# Reshaping an antibody Fv against a staphylococcal helix-turn-helix domain

A glutamate projects from one helix of the target, a helix-turn-helix domain-containing protein from Staphylococcus. Its negative charge sits between a leucine- and tyrosine-bearing helical surface and a loop carrying two more tyrosines. The binder is an antibody Fv, made of heavy-chain (HC) and light-chain (LC) variable domains.

Target sequence: MIERHKKLIKLFLSNPYTYLSANEIAEYLNVSNRTVRNDIKILNDKFENTIIKSAKSKGYVLNNQ

Starting Fv: VH: EVQLVESGGGLVQPKGSLKLSCAASGFVFHVSNMNWVRQAPGKGLEWVARILRKSDSYATYYADSVKDRFTISRDDSQSMLYLQMNNLKTEDTAMYYCVRAQLITPDDPTRSYLDYWGQGTLVTVSA VL: DIQMTQSTSSLSASLGDRVTISCRASQDISNFLNWYQQKPDGTVKVLIYYASSLQSGVPSRFSGSGSGTDYSLTISNLEQEDIATYFCQQSYSTLATFGGGTKLEIK

All structures here are computer models, and their effects on binding are predicted, not measured. Numbering runs sequentially along each chain and follows no antibody convention.

That glutamate is target Glu24. In the starting model, HC Val28, His30 and Val31 of CDR-H1 cover it and nearby target Leu11, Leu20, Glu27 and Tyr28. HC Arg53 and Ser55 of CDR-H2 make polar contacts with it, while CDR-H3 follows the target from Ser14 to Tyr19. Each trial is compared with the parent, the best design up to that point.

## Trial 1: HC p.Arg53Val/p.Gln102His

This pair is predicted to impair binding severely. In the parent, HC Arg53 forms a salt bridge with target Glu24 and a hydrogen bond to the Tyr19 backbone, while HC Gln102 bonds to the target Ser14 backbone. Valine can supply neither of arginine's interactions, but the variant cannot be placed reliably on the target and the two effects cannot be separated.

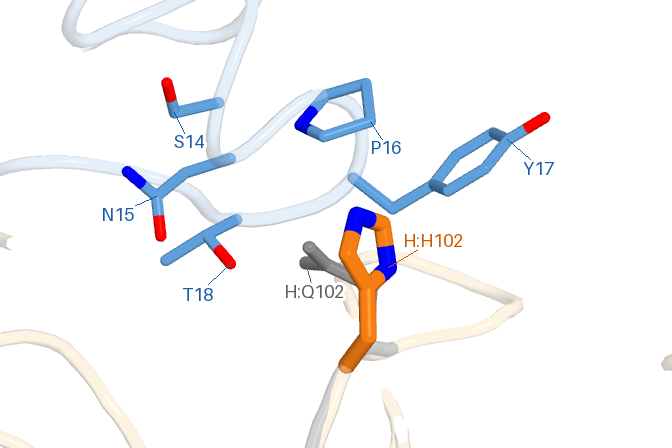
HC p.Gln102His is shown near target Ser14 to Thr18, with the variant overlaid on the parent's pose, the old side chain gray, the new one orange and target residues blue. These views use one predicted model apiece and draw its polar contacts as dashes; only those that persist from model to model count as bonds in the text.

## Trial 2: HC p.Gln102Phe/p.Leu103Pro

Together these are predicted to be neutral, and the parent stays. HC Phe102 trades the hydrogen bond to target Ser14 for packing against Pro16. HC Pro103 keeps leucine's contact with target Tyr17 but loses Thr18. Gains and losses may cancel, or neither may matter much.

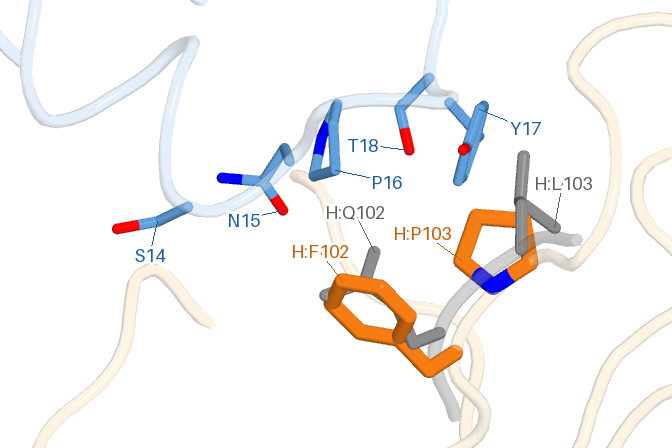
HC p.Gln102Phe/p.Leu103Pro is shown beside target Ser14 to Thr18.

## Trial 3: HC p.Arg53Ile

The variant scores far below the parent. Isoleucine has no charge to pair with target Glu24 and no side-chain donor for the Tyr19 backbone, and no dependable binding orientation emerges. Replacing HC Arg53 is thus enough by itself to unsettle the modelled complex.

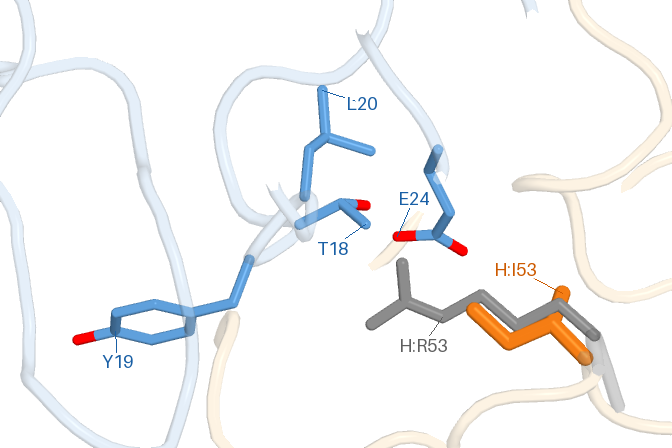
HC p.Arg53Ile, overlaid on the parent's pose, is shown with target Tyr19 and Glu24.

## Trial 4: HC p.Val31Ile/p.Ser55Arg

The combination is predicted to improve binding and becomes the parent. HC Ile31 rests on target Leu20 and Glu24, as valine does. Where HC Ser55 offers only a hydrogen bond to Glu24, Arg55 forms a salt bridge, packs against target Ser21, Glu24 and Lys58, and bonds to the backbone of Tyr19, Ser57 and Lys58. HC Arg53 also gains packing on Glu24. Arginine's reach and multiple donors plausibly explain the gain, though isoleucine may contribute.

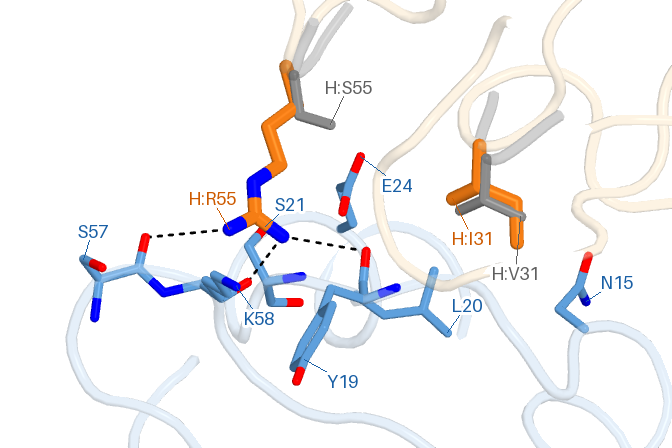
HC p.Val31Ile/p.Ser55Arg is shown with target Tyr19, Leu20, Glu24, Ser57 and Lys58.

## Trial 5: HC p.His30Phe/p.Leu103Phe

This variant scores above the parent and replaces it. HC Phe30 gives up histidine's hydrogen bond to the target Glu24 backbone but still lies across Glu24, Glu27 and Tyr28. HC Phe103 keeps leucine's partners, target Tyr17 and Thr18, while HC Arg53 loses its extra packing. Broad nonpolar rings may fit these tyrosine-bearing surfaces better, although the credit cannot be divided.

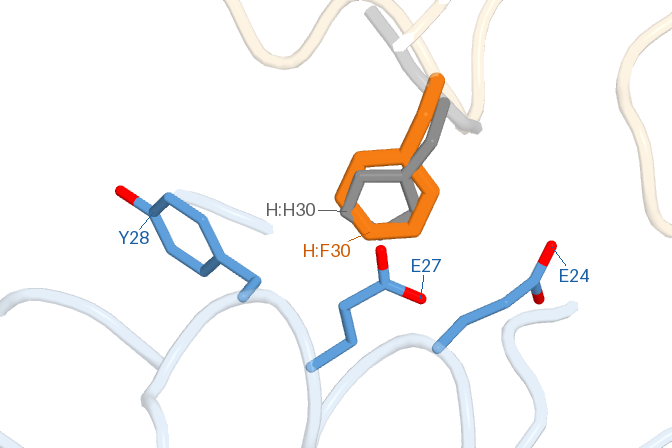
HC p.His30Phe is shown against target Glu24, Glu27 and Tyr28.

## Trial 6: HC p.Ile31Pro/p.Gln102Glu

These substitutions are predicted to be strongly deleterious. HC Pro31 keeps target Leu20 but exchanges Glu24 for Asn15, and HC Glu102 packs on target Tyr17 instead of bonding to Ser14. Neighboring contacts shift too: HC Phe30 leaves target Glu27 and meets Leu11, and HC Arg53 loses its salt bridge. Proline may distort CDR-H1, and glutamate cannot donate to a backbone carbonyl as glutamine can, so either could be responsible.

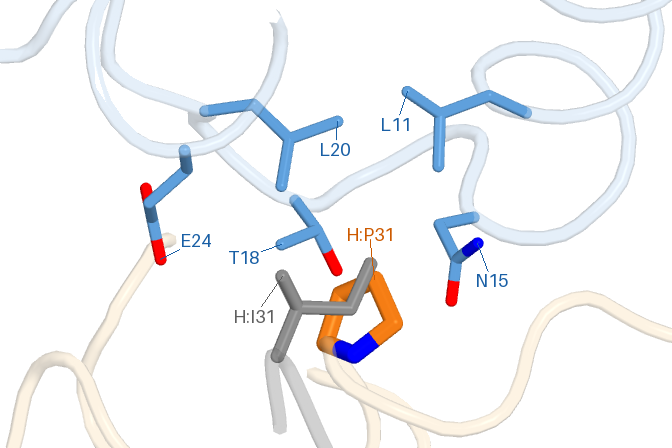
HC p.Ile31Pro is shown with target Asn15, Leu20 and Glu24.

## Trial 7: HC p.Arg53Leu

Leucine here is predicted to diminish binding sharply. The salt bridge to target Glu24 and the bond to Tyr19 disappear, with no consistent contact in their place. HC Arg55 also loses its hold on target Lys58. The second arginine apparently cannot stand in for the first, and may rely on it for positioning.

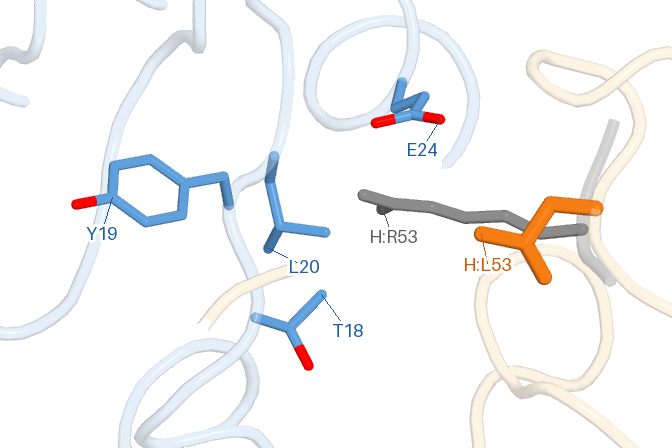
HC p.Arg53Leu is shown near target Tyr19 and Glu24.

## Trial 8: HC p.Ile31Val/p.Pro106Glu

The pair scores well below the parent, a large loss. HC Val31 retains target Leu20 and Glu24, but HC Glu106 fails to replace proline's packing on target Tyr17 and Tyr19. New contacts between LC Tyr49 and target Tyr17 do not compensate. Exchanging a rigid nonpolar ring for a flexible, charged side chain is the likelier cause, though it is not tested alone.

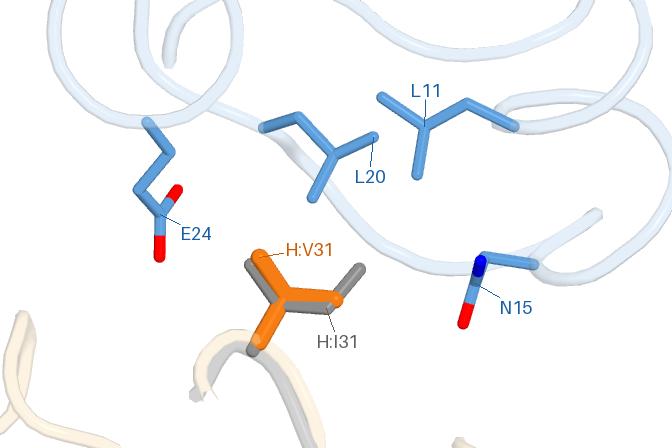
HC p.Ile31Val is shown with target Leu20 and Glu24.

## Trial 9: HC p.Phe30Tyr/p.Arg53Ser

Binding is predicted to be greatly impaired. The model finds no trustworthy placement, so it is unclear whether HC Tyr30 could keep phenylalanine's seat on target Glu24, Glu27 and Tyr28. Serine is short and uncharged, and cannot reproduce the HC Arg53 salt bridge. Since losing that arginine is so costly alone, little can be concluded about tyrosine.

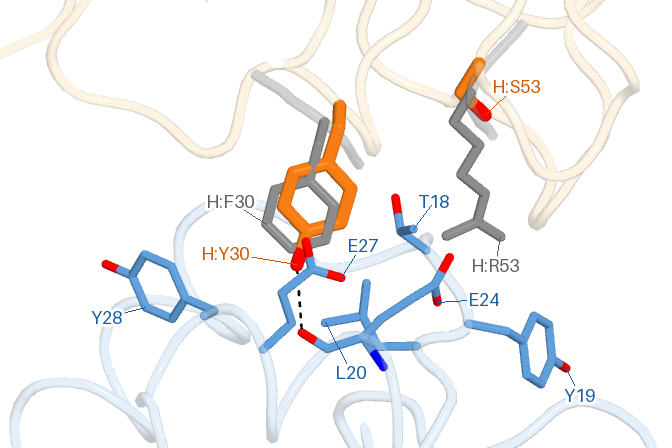
HC p.Phe30Tyr/p.Arg53Ser is shown with target Tyr19, Glu24, Glu27 and Tyr28.

## Trial 10: HC p.Phe30Gly

Glycine is predicted to be deleterious. Without its ring, HC position 30 makes no lasting contact with target Glu24, Glu27 or Tyr28. This suggests that covering the helix face is worthwhile, although added loop flexibility could also contribute.

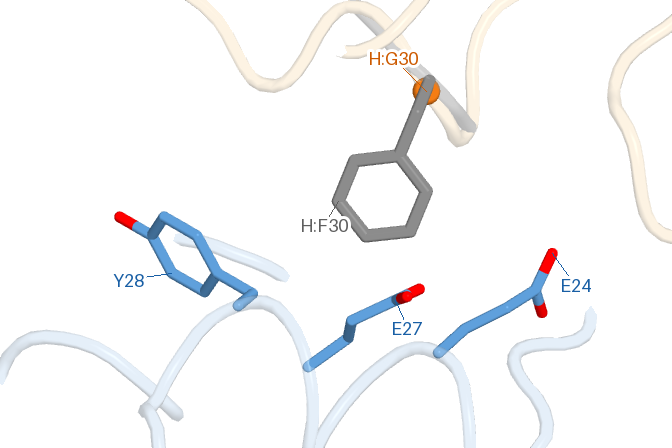
HC p.Phe30Gly is shown opposite target Glu24, Glu27 and Tyr28.

## Trial 11: HC p.Arg55Leu

This substitution is predicted to impair binding. HC Leu55 packs on target Ser21 and Glu24, but the salt bridge and the backbone bonds to Tyr19 and Lys58 are gone. LC Tyr49 picks up target Tyr17 without offsetting the loss. Arginine's polar tip therefore seems to matter more than its hydrocarbon stem.

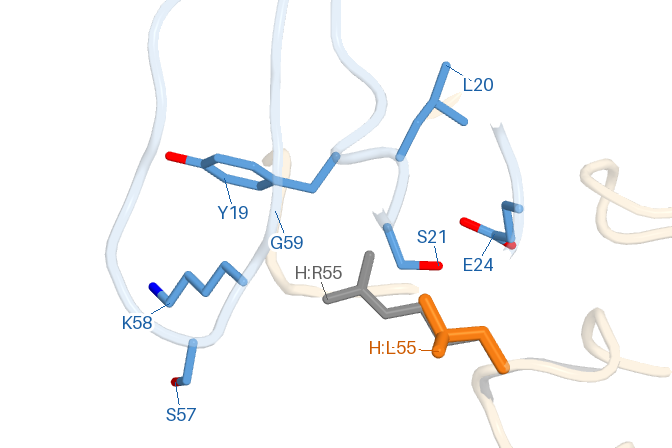
HC p.Arg55Leu is shown with target Tyr19, Ser21, Glu24 and Lys58.

## Trial 12: HC p.Phe30His/p.Asp107Asn

The variant scores below the parent. HC His30 restores the hydrogen bond to the target Glu24 backbone and keeps phenylalanine's packing partners. HC Asn107 preserves aspartate's contacts with target Tyr17 and Tyr19, and HC Arg53 regains packing on Glu24. The contacts do not explain the decline, which could reflect either the more polar ring or the lost charge.

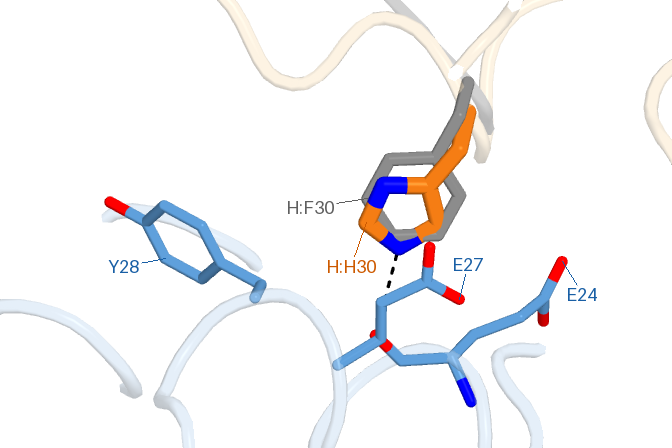
HC p.Phe30His is shown against target Glu24, Glu27 and Tyr28.

## Trial 13: HC p.Phe30Asp/p.Ile104Thr

Together these are predicted to diminish binding greatly. HC Asp30 abandons the ring's packing on the helix and brings a negative charge close to target Glu27. HC Thr104, like isoleucine, only grazes target Tyr17, while LC Tyr49 gains packing there. Repulsion on top of lost packing is a reasonable explanation, but threonine's share is unknown.

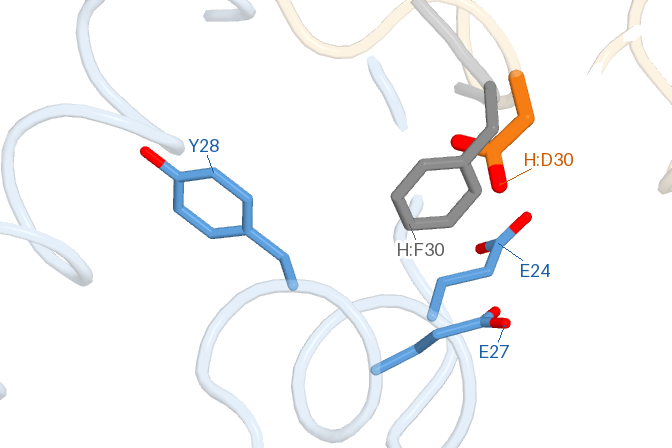
HC p.Phe30Asp is shown near target Glu24, Glu27 and Tyr28.

## Trial 14: HC p.Val28Trp

Tryptophan is predicted to be highly deleterious. It keeps valine's contacts with target Leu11 and Tyr28 and also reaches Glu24. However, HC Phe30 loses its packing on target Glu24, Glu27 and Tyr28, and HC Ile31 picks up Asn15. The bulky indole appears to crowd out its neighbor, so a residue can gain contacts while the interface suffers.

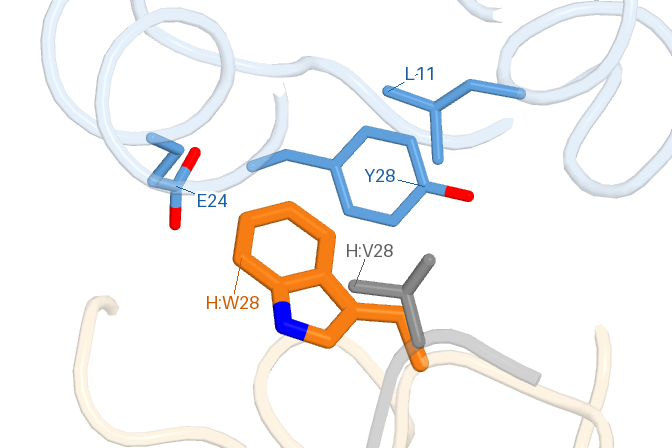
HC p.Val28Trp is shown with target Leu11, Glu24 and Tyr28.

## Trial 15: HC p.Ile104Ser

Serine is predicted to boost binding, and the variant becomes the parent. Both old and new side chains merely brush target Tyr17, so the effect is probably indirect. HC Pro106 exchanges packing on target Tyr19 for a backbone hydrogen bond, HC Pro109 packs there while Asp107 no longer does, and LC Tyr49 bonds to target Tyr17. HC Arg55 loses packing on target Lys58. A small polar residue may let CDR-H3 settle more favorably.

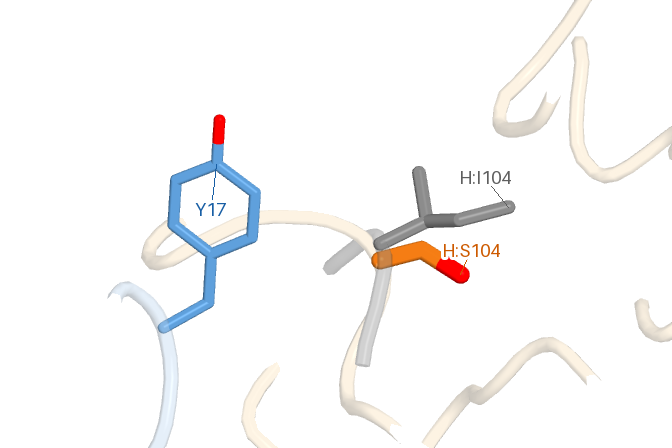
HC p.Ile104Ser is shown beside target Tyr17.

## Trial 16: HC p.Arg55Trp

Tryptophan scores below arginine. HC Trp55 retains packing on target Ser21 and Glu24, but forfeits the salt bridge and the backbone bonds to Tyr19, Ser57 and Lys58. As with leucine, bulk seems a poor replacement for charge and well-placed hydrogen-bond donors.

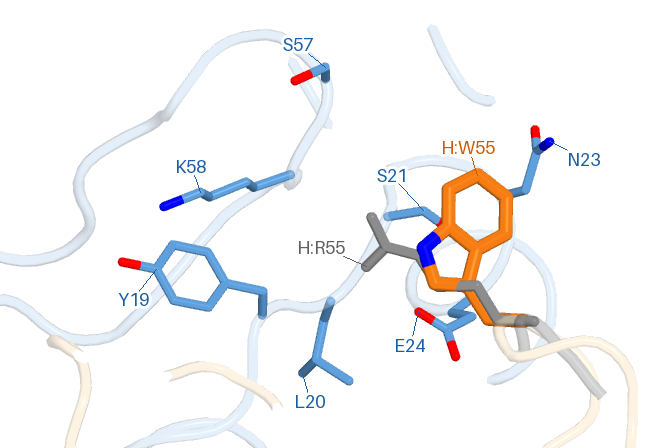
HC p.Arg55Trp is shown with target Tyr19, Ser21, Glu24, Ser57 and Lys58.

## Trial 17: HC p.Ile31Met

Methionine is predicted to impair binding. It keeps target Leu20 and Glu24 and extends to Leu11 and Tyr28. HC Lys54 also gains a salt bridge with target Glu27, and HC Gln102 a hydrogen bond to target Thr18. These additions leave the decline unexplained, though a flexible side chain may cost more to immobilize than compact isoleucine.

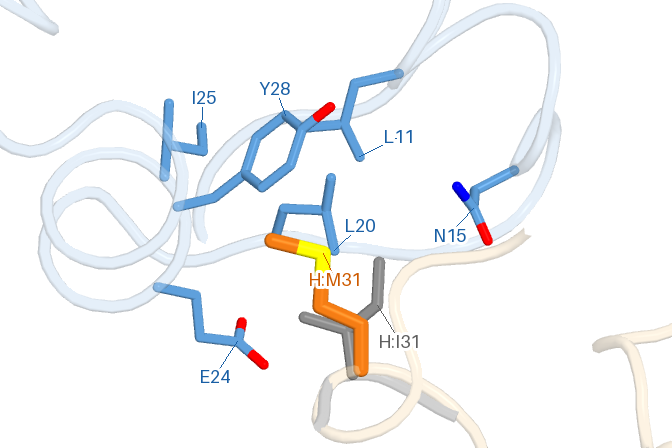
HC p.Ile31Met is shown with target Leu11, Leu20, Glu24 and Tyr28.

## Trial 18: HC p.Arg53Met

The variant scores far below the parent. Methionine approaches arginine in length, yet hardly meets target Glu24 and makes no bond to Tyr19. HC Arg55 loses its packing on target Ser21 and its bond to Lys58, and HC Pro109 leaves target Tyr19. Length without the guanidinium group appears insufficient to organize this region.

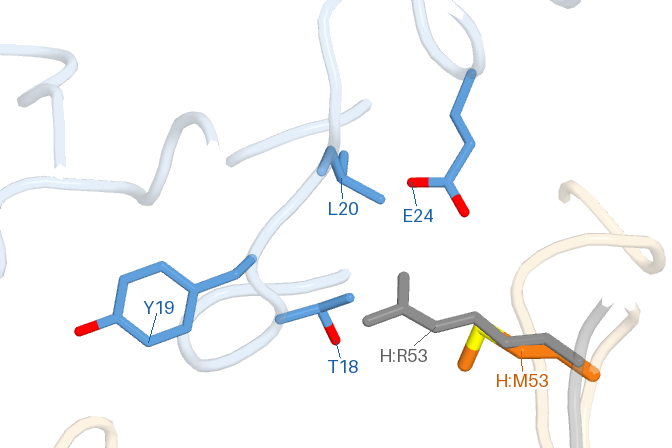
HC p.Arg53Met is shown near target Tyr19 and Glu24.

## The resulting Fv

The best design comes from trial 15 and carries HC p.His30Phe/p.Val31Ile/p.Ser55Arg/p.Leu103Phe/p.Ile104Ser, with the LC unchanged. It scores far above the starting Fv, and its interface is modelled with confidence.

Final Fv: VH: EVQLVESGGGLVQPKGSLKLSCAASGFVFFISNMNWVRQAPGKGLEWVARILRKRDSYATYYADSVKDRFTISRDDSQSMLYLQMNNLKTEDTAMYYCVRAQFSTPDDPTRSYLDYWGQGTLVTVSA VL: DIQMTQSTSSLSASLGDRVTISCRASQDISNFLNWYQQKPDGTVKVLIYYASSLQSGVPSRFSGSGSGTDYSLTISNLEQEDIATYFCQQSYSTLATFGGGTKLEIK

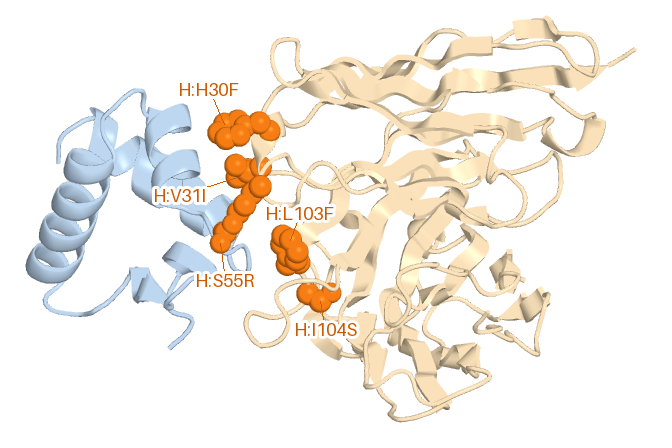
The whole final complex is shown with the target pale blue, the binder pale orange and side chains that differ from the start as orange spheres.

## What the target asks of a binder

Above all, the predictions favor arginine at HC 53, pairing with target Glu24 and bonding to the Tyr19 backbone. Every variant lacking it fares far worse. They also favor arginine over leucine or tryptophan at HC 55, where it shares Glu24 and reaches the backbone of target Tyr19, Ser57 and Lys58.

On the helical surface, the models favor nonpolar side chains of suitable size: valine at HC 28 against target Leu11 and Tyr28, phenylalanine at HC 30 across Glu24, Glu27 and Tyr28, and isoleucine at HC 31 on Leu20 and Glu24. Tryptophan at 28, glycine at 30 and methionine at 31 are each disfavored.

Around target Tyr17 to Tyr19, the favored design packs HC Phe103, Pro106 and Pro109 and LC Tyr49, with a small serine at HC 104. The evidence for Phe103 and Pro106 comes only from paired substitutions, as do the warnings against proline at HC 31 and acidic residues at HC 30, 102 and 106. Overall, the predictions favor positive charge directed at target Glu24, flanked by packing that leaves neighboring side chains in place.